Fitting an antibody to a charged lectin surface

How does a binder grip a surface where charged side chains surround a few nonpolar ones? Each charge it buries gives up water and needs a partner in return, while nonpolar groups ask for a close fit. That is the problem posed by this site on a jacalin-type lectin domain-containing protein from Panicum hallii. All structures here are computed, and every change in binding is a prediction rather than a measurement.

The target: MATKVGPFGSGGGNSQDIDSDQTPASLKKIEIWSVNGSGGLINAISFTYETVGNDDTMSAIWGTDKGVHNRISIPSHVYVTRLSGKFDSNGVKSLTVFTSDGTTYGPYGDAASGKDFDIPVVKSAIVAFFGRSGQVLHAVGAYVVPKSC

The starting antibody Fv: VH: DVQLQESGPSLVKPSQTLSLTCSVTGDSITSGLWSWIRKFPGNRLEYMGYVNRSGSTNYNPSLKSRISITRDTSKNQYYLDLNSVTTEDTATYYCANYNRRYWGQGTLVTVSA VL: DIVLTQSPATLSVTPGNSVSLSCRASQSIGQFLHWYQQKSHESPRLLIKAASTLVSGIPSRFSGSGSGTDFTLSINSVETEDFGMYFCQQSETHNLTFGGGTKLEIK

Backbone model:
């Protein structure tokens, strides 16, 4: 059973989520479009996940696919352990993704300005996202499932 | 059981707009990615674009100036509009659910004077 | 963007023999490669997802292998209902692309 954490960001844009009849089990890929550095932001996110029923599911692009396109491929034995970043009244300013093999991806966007957020998980994995988007990524949250064995 | 059915004209004149409807049963179009794919004479398949649960779209860059994909959730239908068609747009058009991999039967659209 | 090259274009086989169909990507697509069958007057049917995962209801004589840029669909002991077109398709990018297809025909 997945627990939703968040979202963090602004109230702009439209609500974005995975299908309500799906149970996410593992992340396979994360894509982030950003303008990096001072004055930057997160323009969009997309992700690919596998459900409990072994369906591969690719999310739509939440936001606008402009700026630097960063792709994070997640091997089957690796899982996401933390999502952190910054936001302001306009939306998500930066994202950083941490995986169980000790790799850090990012920070993407403007890591210097905005209010901090952090979603660290213990004995758990981040397996999907939800949030809000329009021209940019306005808010982001995570689905968390326990990792056993 | 998800079923998809394309409908629309089989003949369109050059420079006009090709308009097709996909009727969906067995699932809500507010779930998944709902796409259009076409097959040209000679068996080449081309992804055209999708619409998602929130009404957001993604289009093949080669078609982006001419394509519109929309939906009507109350009718559980989604639509293709392709503007300014030429004879090179003659193809069999399929609607498909990308995430669950269901396809309609396809409808042949011929563009000729 | 990502070009998928299928070979051979046509493959002639006697029922009972085994065949392999190739799909090569112009850049790495990881495991995000899918195989479809299309018979005359039918819509495409998904056979293999994520390079090697057999779709429920598809006969076990079909299998897939590969990762990165080189992928193979194998049909062990071809049956008469297997003749038709086979396409690979990538989902590494949002601009999905298909291979040109392989026609499997009776020898």
């Amino acid at each position: 059973m997945a627990t939703k954490v968040g979202p963090f960001g602004s109230g702009g844009g439209n609500s974005q989520d995975i299908d309500s009849d799906q149970t996410p089990a593992s992340l396979k890929k994360i894509e982030i479009w950003s303008v990096n550095g001072s004055g930057g932001l997160i323009n969009a996110i997309s992700f690919t996940y596998e459900t409990v029923g072994n369906d591969d599911t690719m999310s739509a692009i939440w936001g606008t696919d402009k700026g630097v396109h960063n792709r994070i491929s997640i091997p089957s034995h690796v899982y996401v352990t933390r999502l952190s970043g910054k936001f302001d009244s306009n939306g998500v300013k930066s994202l950083t993704v941490f995986t169980s093999d000790g790799t850090t991806y990012g920070p993407y966007g403007d890591a210097a300005s905005g209010k901090d957020f952090d979603i660290p998980v213990v004995k758990s994995a981040i397996v999907a996202f939800f949030g809000r988007s329009g021209q940019v990524l306005h808010a982001v949250g995570a689905y968390v499932v326990p990792k056993s064995c | 059981d998800v079923q998809l059915q394309e409908s629309g004209p089989s003949l369109v004149k050059p420079s006009q707009t090709l308009s097709l409807t996909c009727s969906v049963t067995g699932d809500s179009i507010t779930s998944g990615l709902w796409s259009w794919i076409r097959k040209f004479p000679g068996n080449r398949l081309e992804y055209m674009g999708y619409v998602n649960r929130s009404g957001s779209t993604n289009y093949n860059p080669s078609l982006k100036s001419r394509i519109s994909i929309t939906r009507d959730t109350s009718k559980n239908q989604y639509y293709l509009d392709l503007n300014s068609v030429t004879t090179e747009d003659t193809a069999t058009y399929y609607c498909a659910n990308y995430n669950r991999r269901y396809w309609g039967q396809g409808t042949l659209v011929t563009v000729s004077a | 963007d990502i070009v998928l090259t299928q070979s051979p274009a046509t493959l002639s086989v006697t029922p009972g023999n085994s065949v392999s169909l190739s799909c090569r990507a112009s850049q790495s697509i990881g495991q995000f490669l899918h195989w479809y069958q299309q018979k005359s007057h039918e819509s495409p049917r998904l056979l293999i997802k994520a390079a090697s995962t057999l779709v429920s209801g598809i006969p076990s004589r079909f299998s897939g292998s590969g990762s990165g840029t080189d992928f193979t669909l194998s049909i062990n002991s071809v049956e008469t209902e297997d003749f038709g077109m086979y396409f690979c398709q990538q989902s590494e990018t949002h601009n999905l692309t298909f291979g040109g297809g392989t026609k499997l025909e009776i020898k």

Binder residues are marked HC for heavy chain or LC for light chain, and unmarked residues belong to the target. Numbering is sequential along each chain. Each candidate is built on, and compared with, the working design, the best so far.

We begin with LC F32N and LC H94K. LC Phe32 packs against Lys29 and Thr48, while LC His94 hydrogen-bonds to Ser46 and rests on Met58, Ala60 and Ile61. The pair is predicted to weaken binding greatly. No reliable complex emerges, so we can only infer that losing both rings removes useful packing.

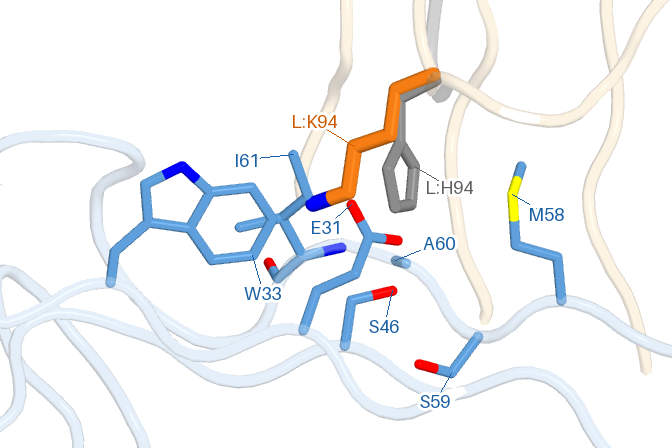
LC H94K, overlaid on the earlier pose near Ser46, Met58 and Ile61, with the old side chain gray, the new orange and target residues blue. Dashes in these pictures mark polar contacts in a single prediction; some don't hold up in repeat predictions, and the text doesn't count them.

Next come HC R100F, LC F32Y and LC S91T. HC Arg100 forms a salt bridge with Asp21, LC Phe32 lies on Lys29 and Thr48, and LC Ser91 grazes Lys29 and Met58. Relative to the working design, this candidate is expected to bind far worse. The tyrosine hydrogen-bonds to Asp56 and the threonine only brushes Met58, but HC Phe100 finds no lasting partner. Losing the charge opposite Asp21 is a plausible cost.

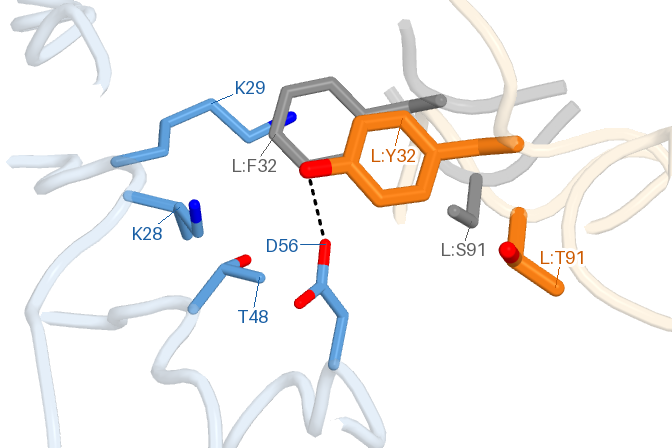
LC F32Y and LC S91T, with Lys29, Thr48 and Asp56.

Consider HC S31T, HC N52R and LC L96I. HC Ser31 skims Asp19 and Asp21, HC Asn52 packs on Ala60, and LC Leu96 just reaches Met58. The predicted outcome is a large loss of binding. There is no trustworthy pose to inspect, though arginine may be too long for the space beside Ala60.

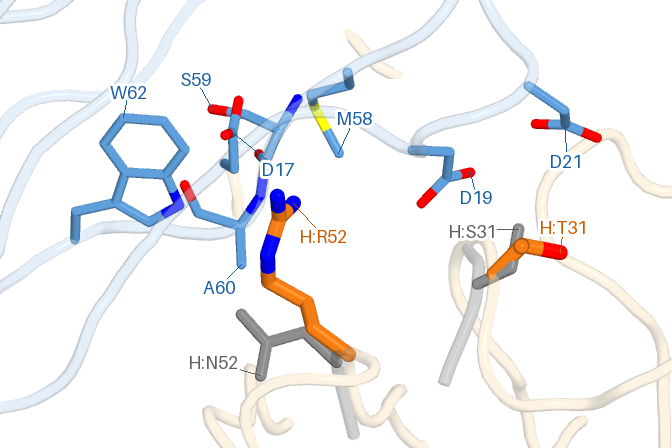
HC N52R and HC S31T, overlaid on the earlier pose near Asp19, Asp21 and Ala60.

HC S31L, HC L33M and LC F32M alter the serine near Asp19 and Asp21, the leucine on Ala60, and the ring on Lys29 and Thr48. This candidate is modelled as a much looser binder than the working design. Its placement is uncertain, but leucine would offer the two aspartates no polar partner.

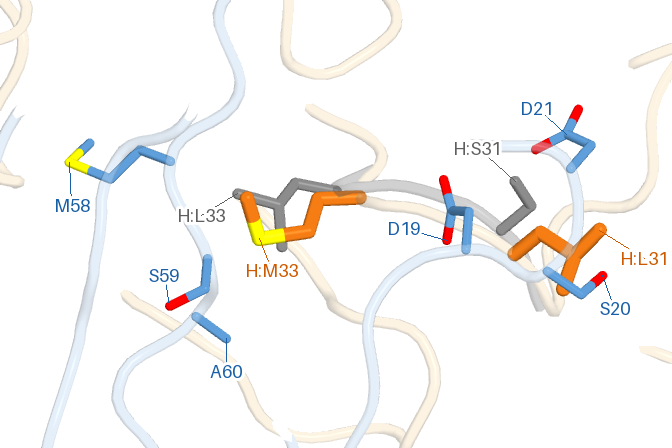
HC L33M and HC S31L, with Asp19, Asp21 and Ala60.

Now take HC S56N and LC E92L. HC Ser56 lightly touches Gln16. LC Glu92 makes salt bridges with Lys29 and Arg71, plus a backbone hydrogen bond to Lys29. Given these substitutions, the model expects sharply diminished binding. Without a dependable pose, we cannot say which is responsible.

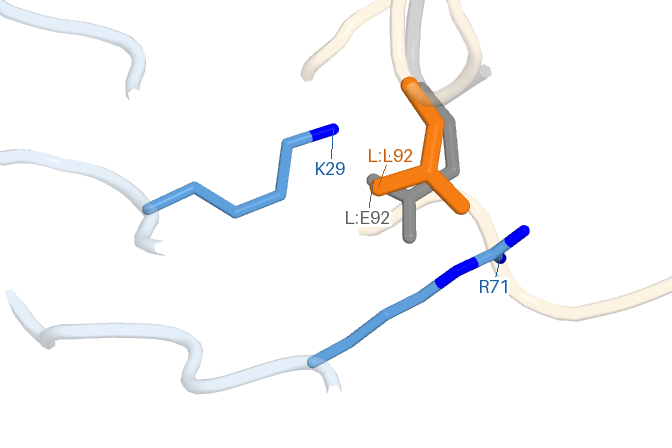
LC E92L, overlaid on the earlier pose beside Lys29 and Arg71.

HC S31K, HC S56R and LC G30D replace small residues: the serines graze Asp19 and Asp21, and Gln16, respectively, and the glycine has no steady contact. Should the binder carry all three, its predicted affinity will rise. HC Lys31 packs against both aspartates and pairs with Asp21, HC Arg56 hydrogen-bonds to the backbone of Gly63 and Gly134, and LC Asp30 hydrogen-bonds to Ser73. Longer side chains apparently reach unused polar partners. The credit is shared, and all three enter the working design.

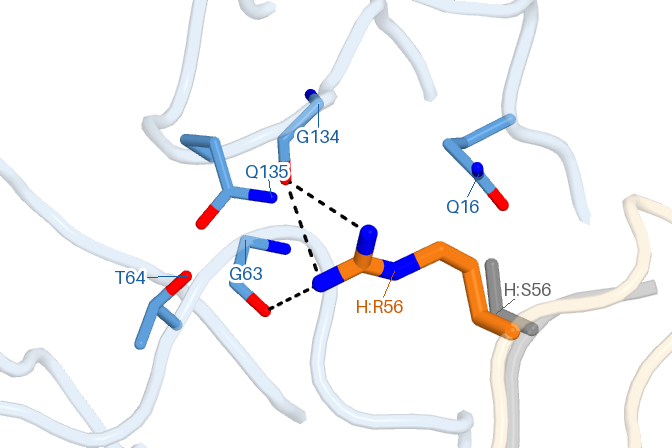
HC S56R, with Gln16, Gly63 and Gly134.

HC K31R and LC S91Q change the lysine paired with Asp21 and the serine skirting Lys29 and Met58. Together they are predicted to weaken binding severely. The glutamine packs on Met58 and makes a backbone hydrogen bond to Lys29, but the arginine keeps only the packing on Asp19. The lost salt bridge suggests that geometry matters as well as charge.

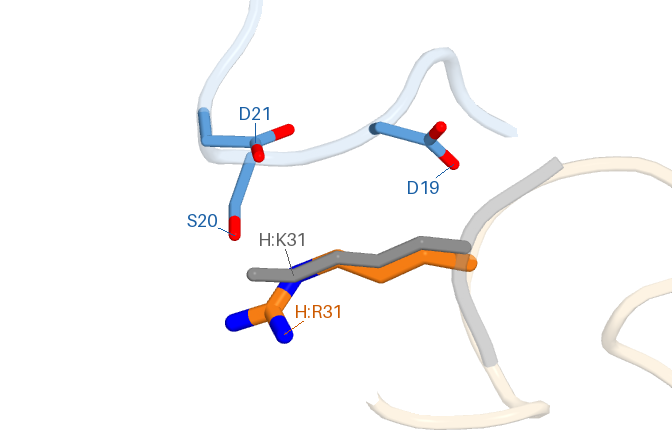
HC K31R, with Asp19 and Asp21.

Turn to HC L33F, HC N99T and LC F32W. HC Leu33 covers Met58, Ser59 and Ala60, HC Asn99 packs on Thr57 and hydrogen-bonds to the Met58 backbone, and LC Phe32 now lies on Lys28 and Lys29. This candidate is computed to bind much worse than the working design. The tryptophan contacts Lys28, Thr48 and Asp56, but the new phenylalanine barely engages, the threonine disengages, and HC Arg100 loses its salt bridges to Asp19 and Asp21. Bulkier rings may shift the fit.

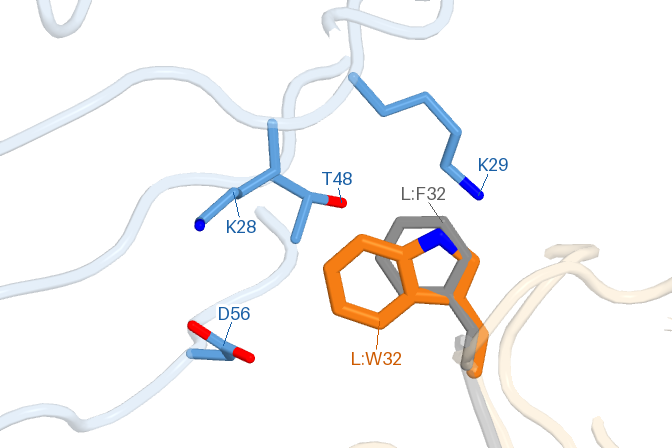
LC F32W, with Lys28, Lys29, Thr48 and Asp56.

In HC T30R, HC Y50E and HC N99I, the threonine grazes Asp19, the tyrosine packs on Ala60 and bonds to the Ile61 backbone, and the asparagine holds Thr57 and Met58. The computed outcome is a large loss of binding. Neither new charge finds a steady partner, and isoleucine retains only the Thr57 packing. Losing both hydrogen bonds to the target backbone is the likely cost.

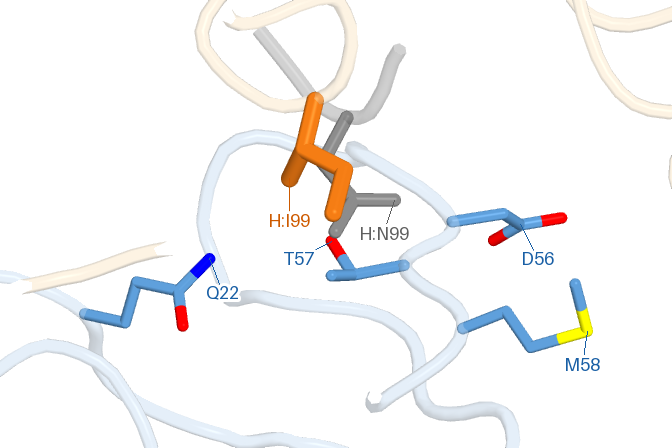
HC N99I, with Thr57 and Met58.

HC L33R, HC R56K and LC S91K replace the leucine over Met58 to Ala60, the arginine bonded to Gly63 and Gly134, and the serine near Lys29 and Met58. The result is predicted to be a far looser binder. HC Arg33 bonds to the Met58 backbone and LC Lys91 still only grazes, while HC Lys56 loses contact and HC Lys31 leaves Asp21. Lysine probably cannot reproduce the spread of hydrogen-bond donors that arginine offers at HC 56.

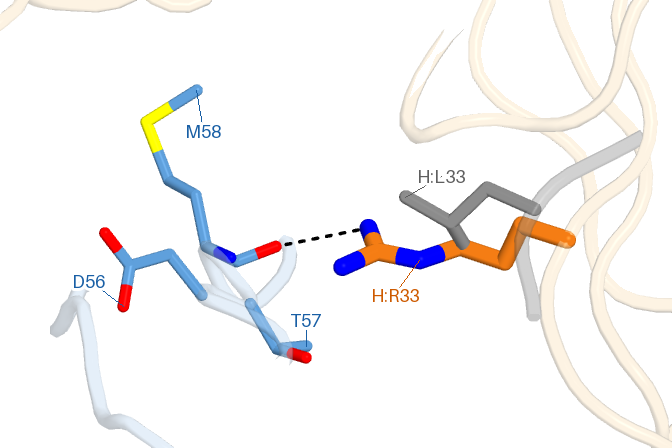
HC L33R beside Asp56, Thr57 and Met58, with the old binder overlaid on the new pose.

With LC Q27W, LC A50K and LC S91D, the original glutamine has no steady contact, the alanine brushes Asp56, and the serine brushes Lys29 and Met58. Given this set, the model expects greatly diminished binding. The tryptophan stays unengaged, the lysine pairs with Asp56, and the aspartate makes a backbone bond to Lys29. Yet HC Asn99 releases Thr57 and Met58, so the local gains seem to come at the heavy chain's expense.

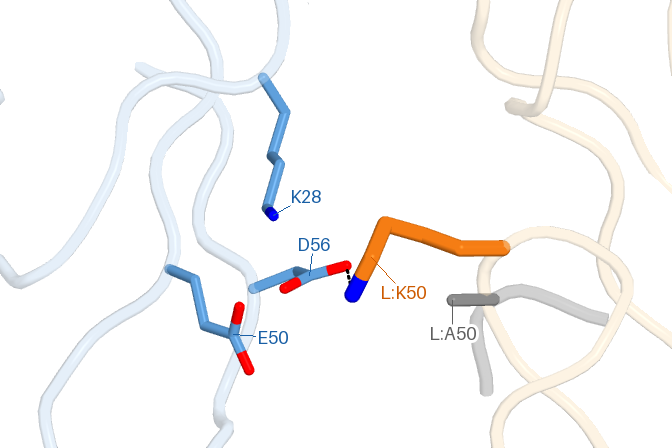
LC A50K, with Lys28, Glu50 and Asp56.

HC G32N, LC Q27Y and LC E92D alter a glycine whose backbone bonds to Asp19, the unengaged glutamine, and the glutamate paired with Lys29. Should the binder carry them, its predicted affinity will fall steeply. LC Asp92 bridges both Lys29 and Arg71, and the tyrosine finds no partner. However, HC Asn32 loses the backbone bond and neighbouring HC Lys31 loses Asp21. This loop may depend on glycine's small size and flexibility.

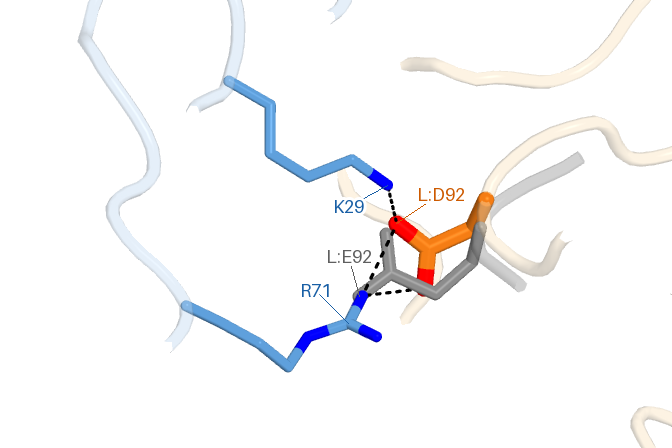
LC E92D, with Lys29 and Arg71.

Now pair HC N52D with LC E92L. The asparagine hydrogen-bonds to Gln16 and packs on Ala60, and the glutamate bonds to Lys29 through both charge and backbone. The pair is predicted to improve binding. HC Asp52 stays on Ala60, while LC Leu92 keeps the backbone bond and packs on Arg71, perhaps compensating for its lost salt bridge. Elsewhere, HC Arg101 pairs with Asp55. Both substitutions are carried forward. LC E92L fared badly earlier, so its value seems to depend on the accompanying residues.

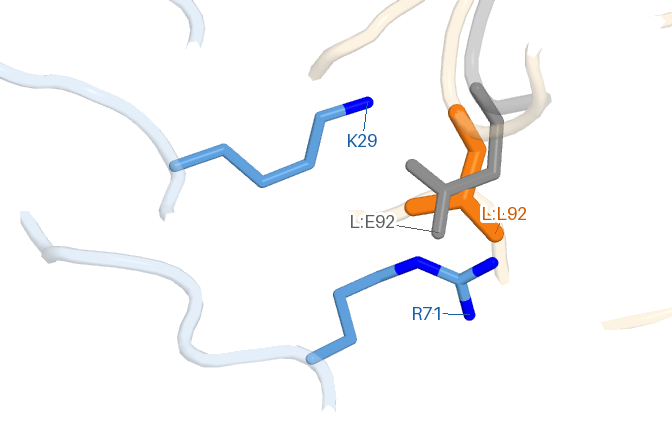
LC E92L, with Lys29 and Arg71.

Next are HC L33P, HC Y98L and LC T93A. The leucine packs on Met58 and Ala60, the tyrosine grazes Met58, and the threonine skims Lys29, Met58 and Arg71. Relative to the working design, this candidate is predicted to bind better. Proline and alanine make only faint contacts and HC Leu98 no steady one, although HC Tyr50 regains its bond to the Ile61 backbone. The contacts hardly explain the gain, but proline may stiffen its loop. All three are kept.

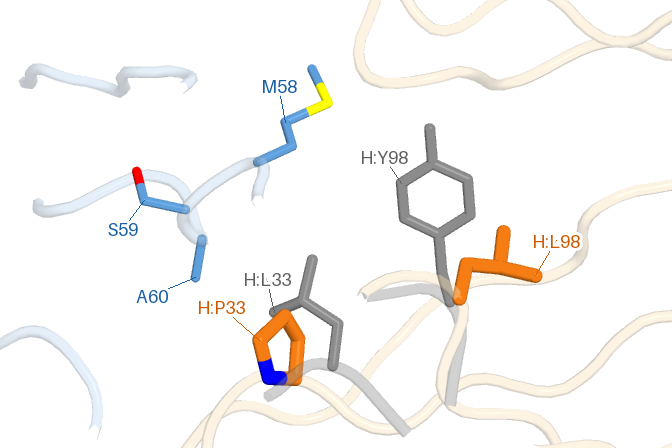
HC L33P and HC Y98L, with Met58, Ser59 and Ala60.

HC P33E and HC Y50W replace the proline skimming Met58 and Ala60 and the tyrosine holding Ala60 and Ile61. The predicted outcome is a loss of binding. Both new residues pack on Ala60, and the glutamate bonds to its backbone, but tryptophan lacks tyrosine's hydroxyl and loses the Ile61 bond. That loss, or partial burial of a charge, may be responsible.

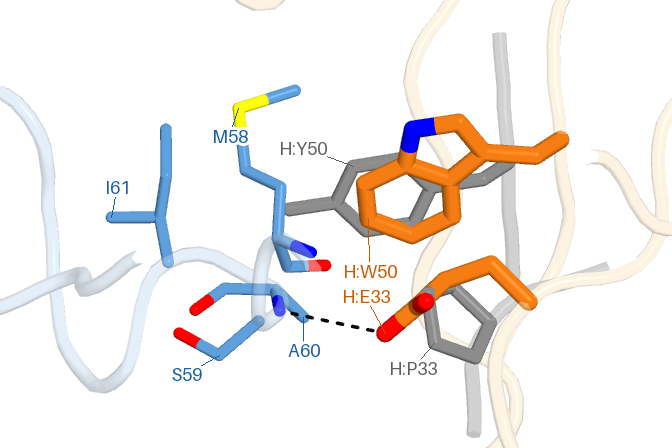
HC Y50W and HC P33E, with Met58, Ala60 and Ile61.

The best design therefore carries HC S31K, L33P, N52D, S56R and Y98L, with LC G30D, E92L and T93A. It has a confidently modelled interface and is predicted to bind far better than the start.

Its sequence: VH: DVQLQESGPSLVKPSQTLSLTCSVTGDSITKGPWSWIRKFPGNRLEYMGYVDRSGRTNYNPSLKSRISITRDTSKNQYYLDLNSVTTEDTATYYCANLNRRYWGQGTLVTVSA VL: DIVLTQSPATLSVTPGNSVSLSCRASQSIDQFLHWYQQKSHESPRLLIKAASTLVSGIPSRFSGSGSGTDFTLSINSVETEDFGMYFCQQSLAHNLTFGGGTKLEIK

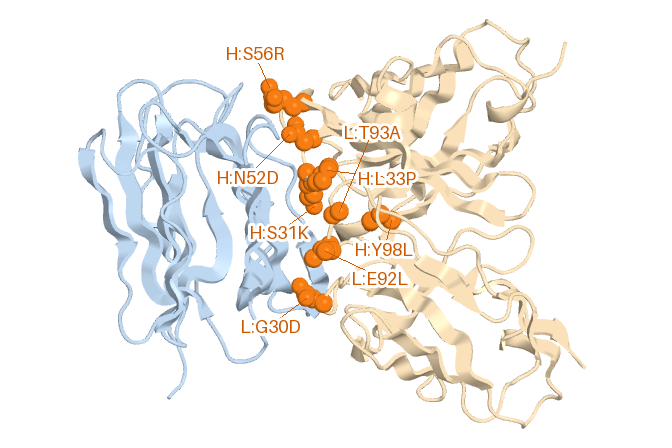
The final complex, with the target pale blue, the binder pale orange and the substituted side chains as orange spheres.

What does this target want? Since substitutions always came in groups, single-position lessons remain inferences. The predictions favor well-placed positive charges facing its acidic residues: HC Lys31 and HC Arg100 at Asp19 and Asp21, HC Arg101 at Asp55, and LC Lys49 at Glu50 and Asp56. They favor hydrogen bonds to the target backbone from HC Asn99, HC Tyr50 and HC Arg56, along with glycine at HC 32 and compact residues at HC 33 and HC 52. On the light chain, they favor Phe32 against Lys28 and Lys29, His94 among Glu31, Ser46, Met58 and Ile61, and Asp30 bonded to Ser73, with leucine at position 92 packing on Arg71 in this context.

The predictions argue against enlarging LC Ser91, replacing LC Phe32, treating lysine and arginine as interchangeable, and adding a salt bridge at the cost of existing backbone hydrogen bonds.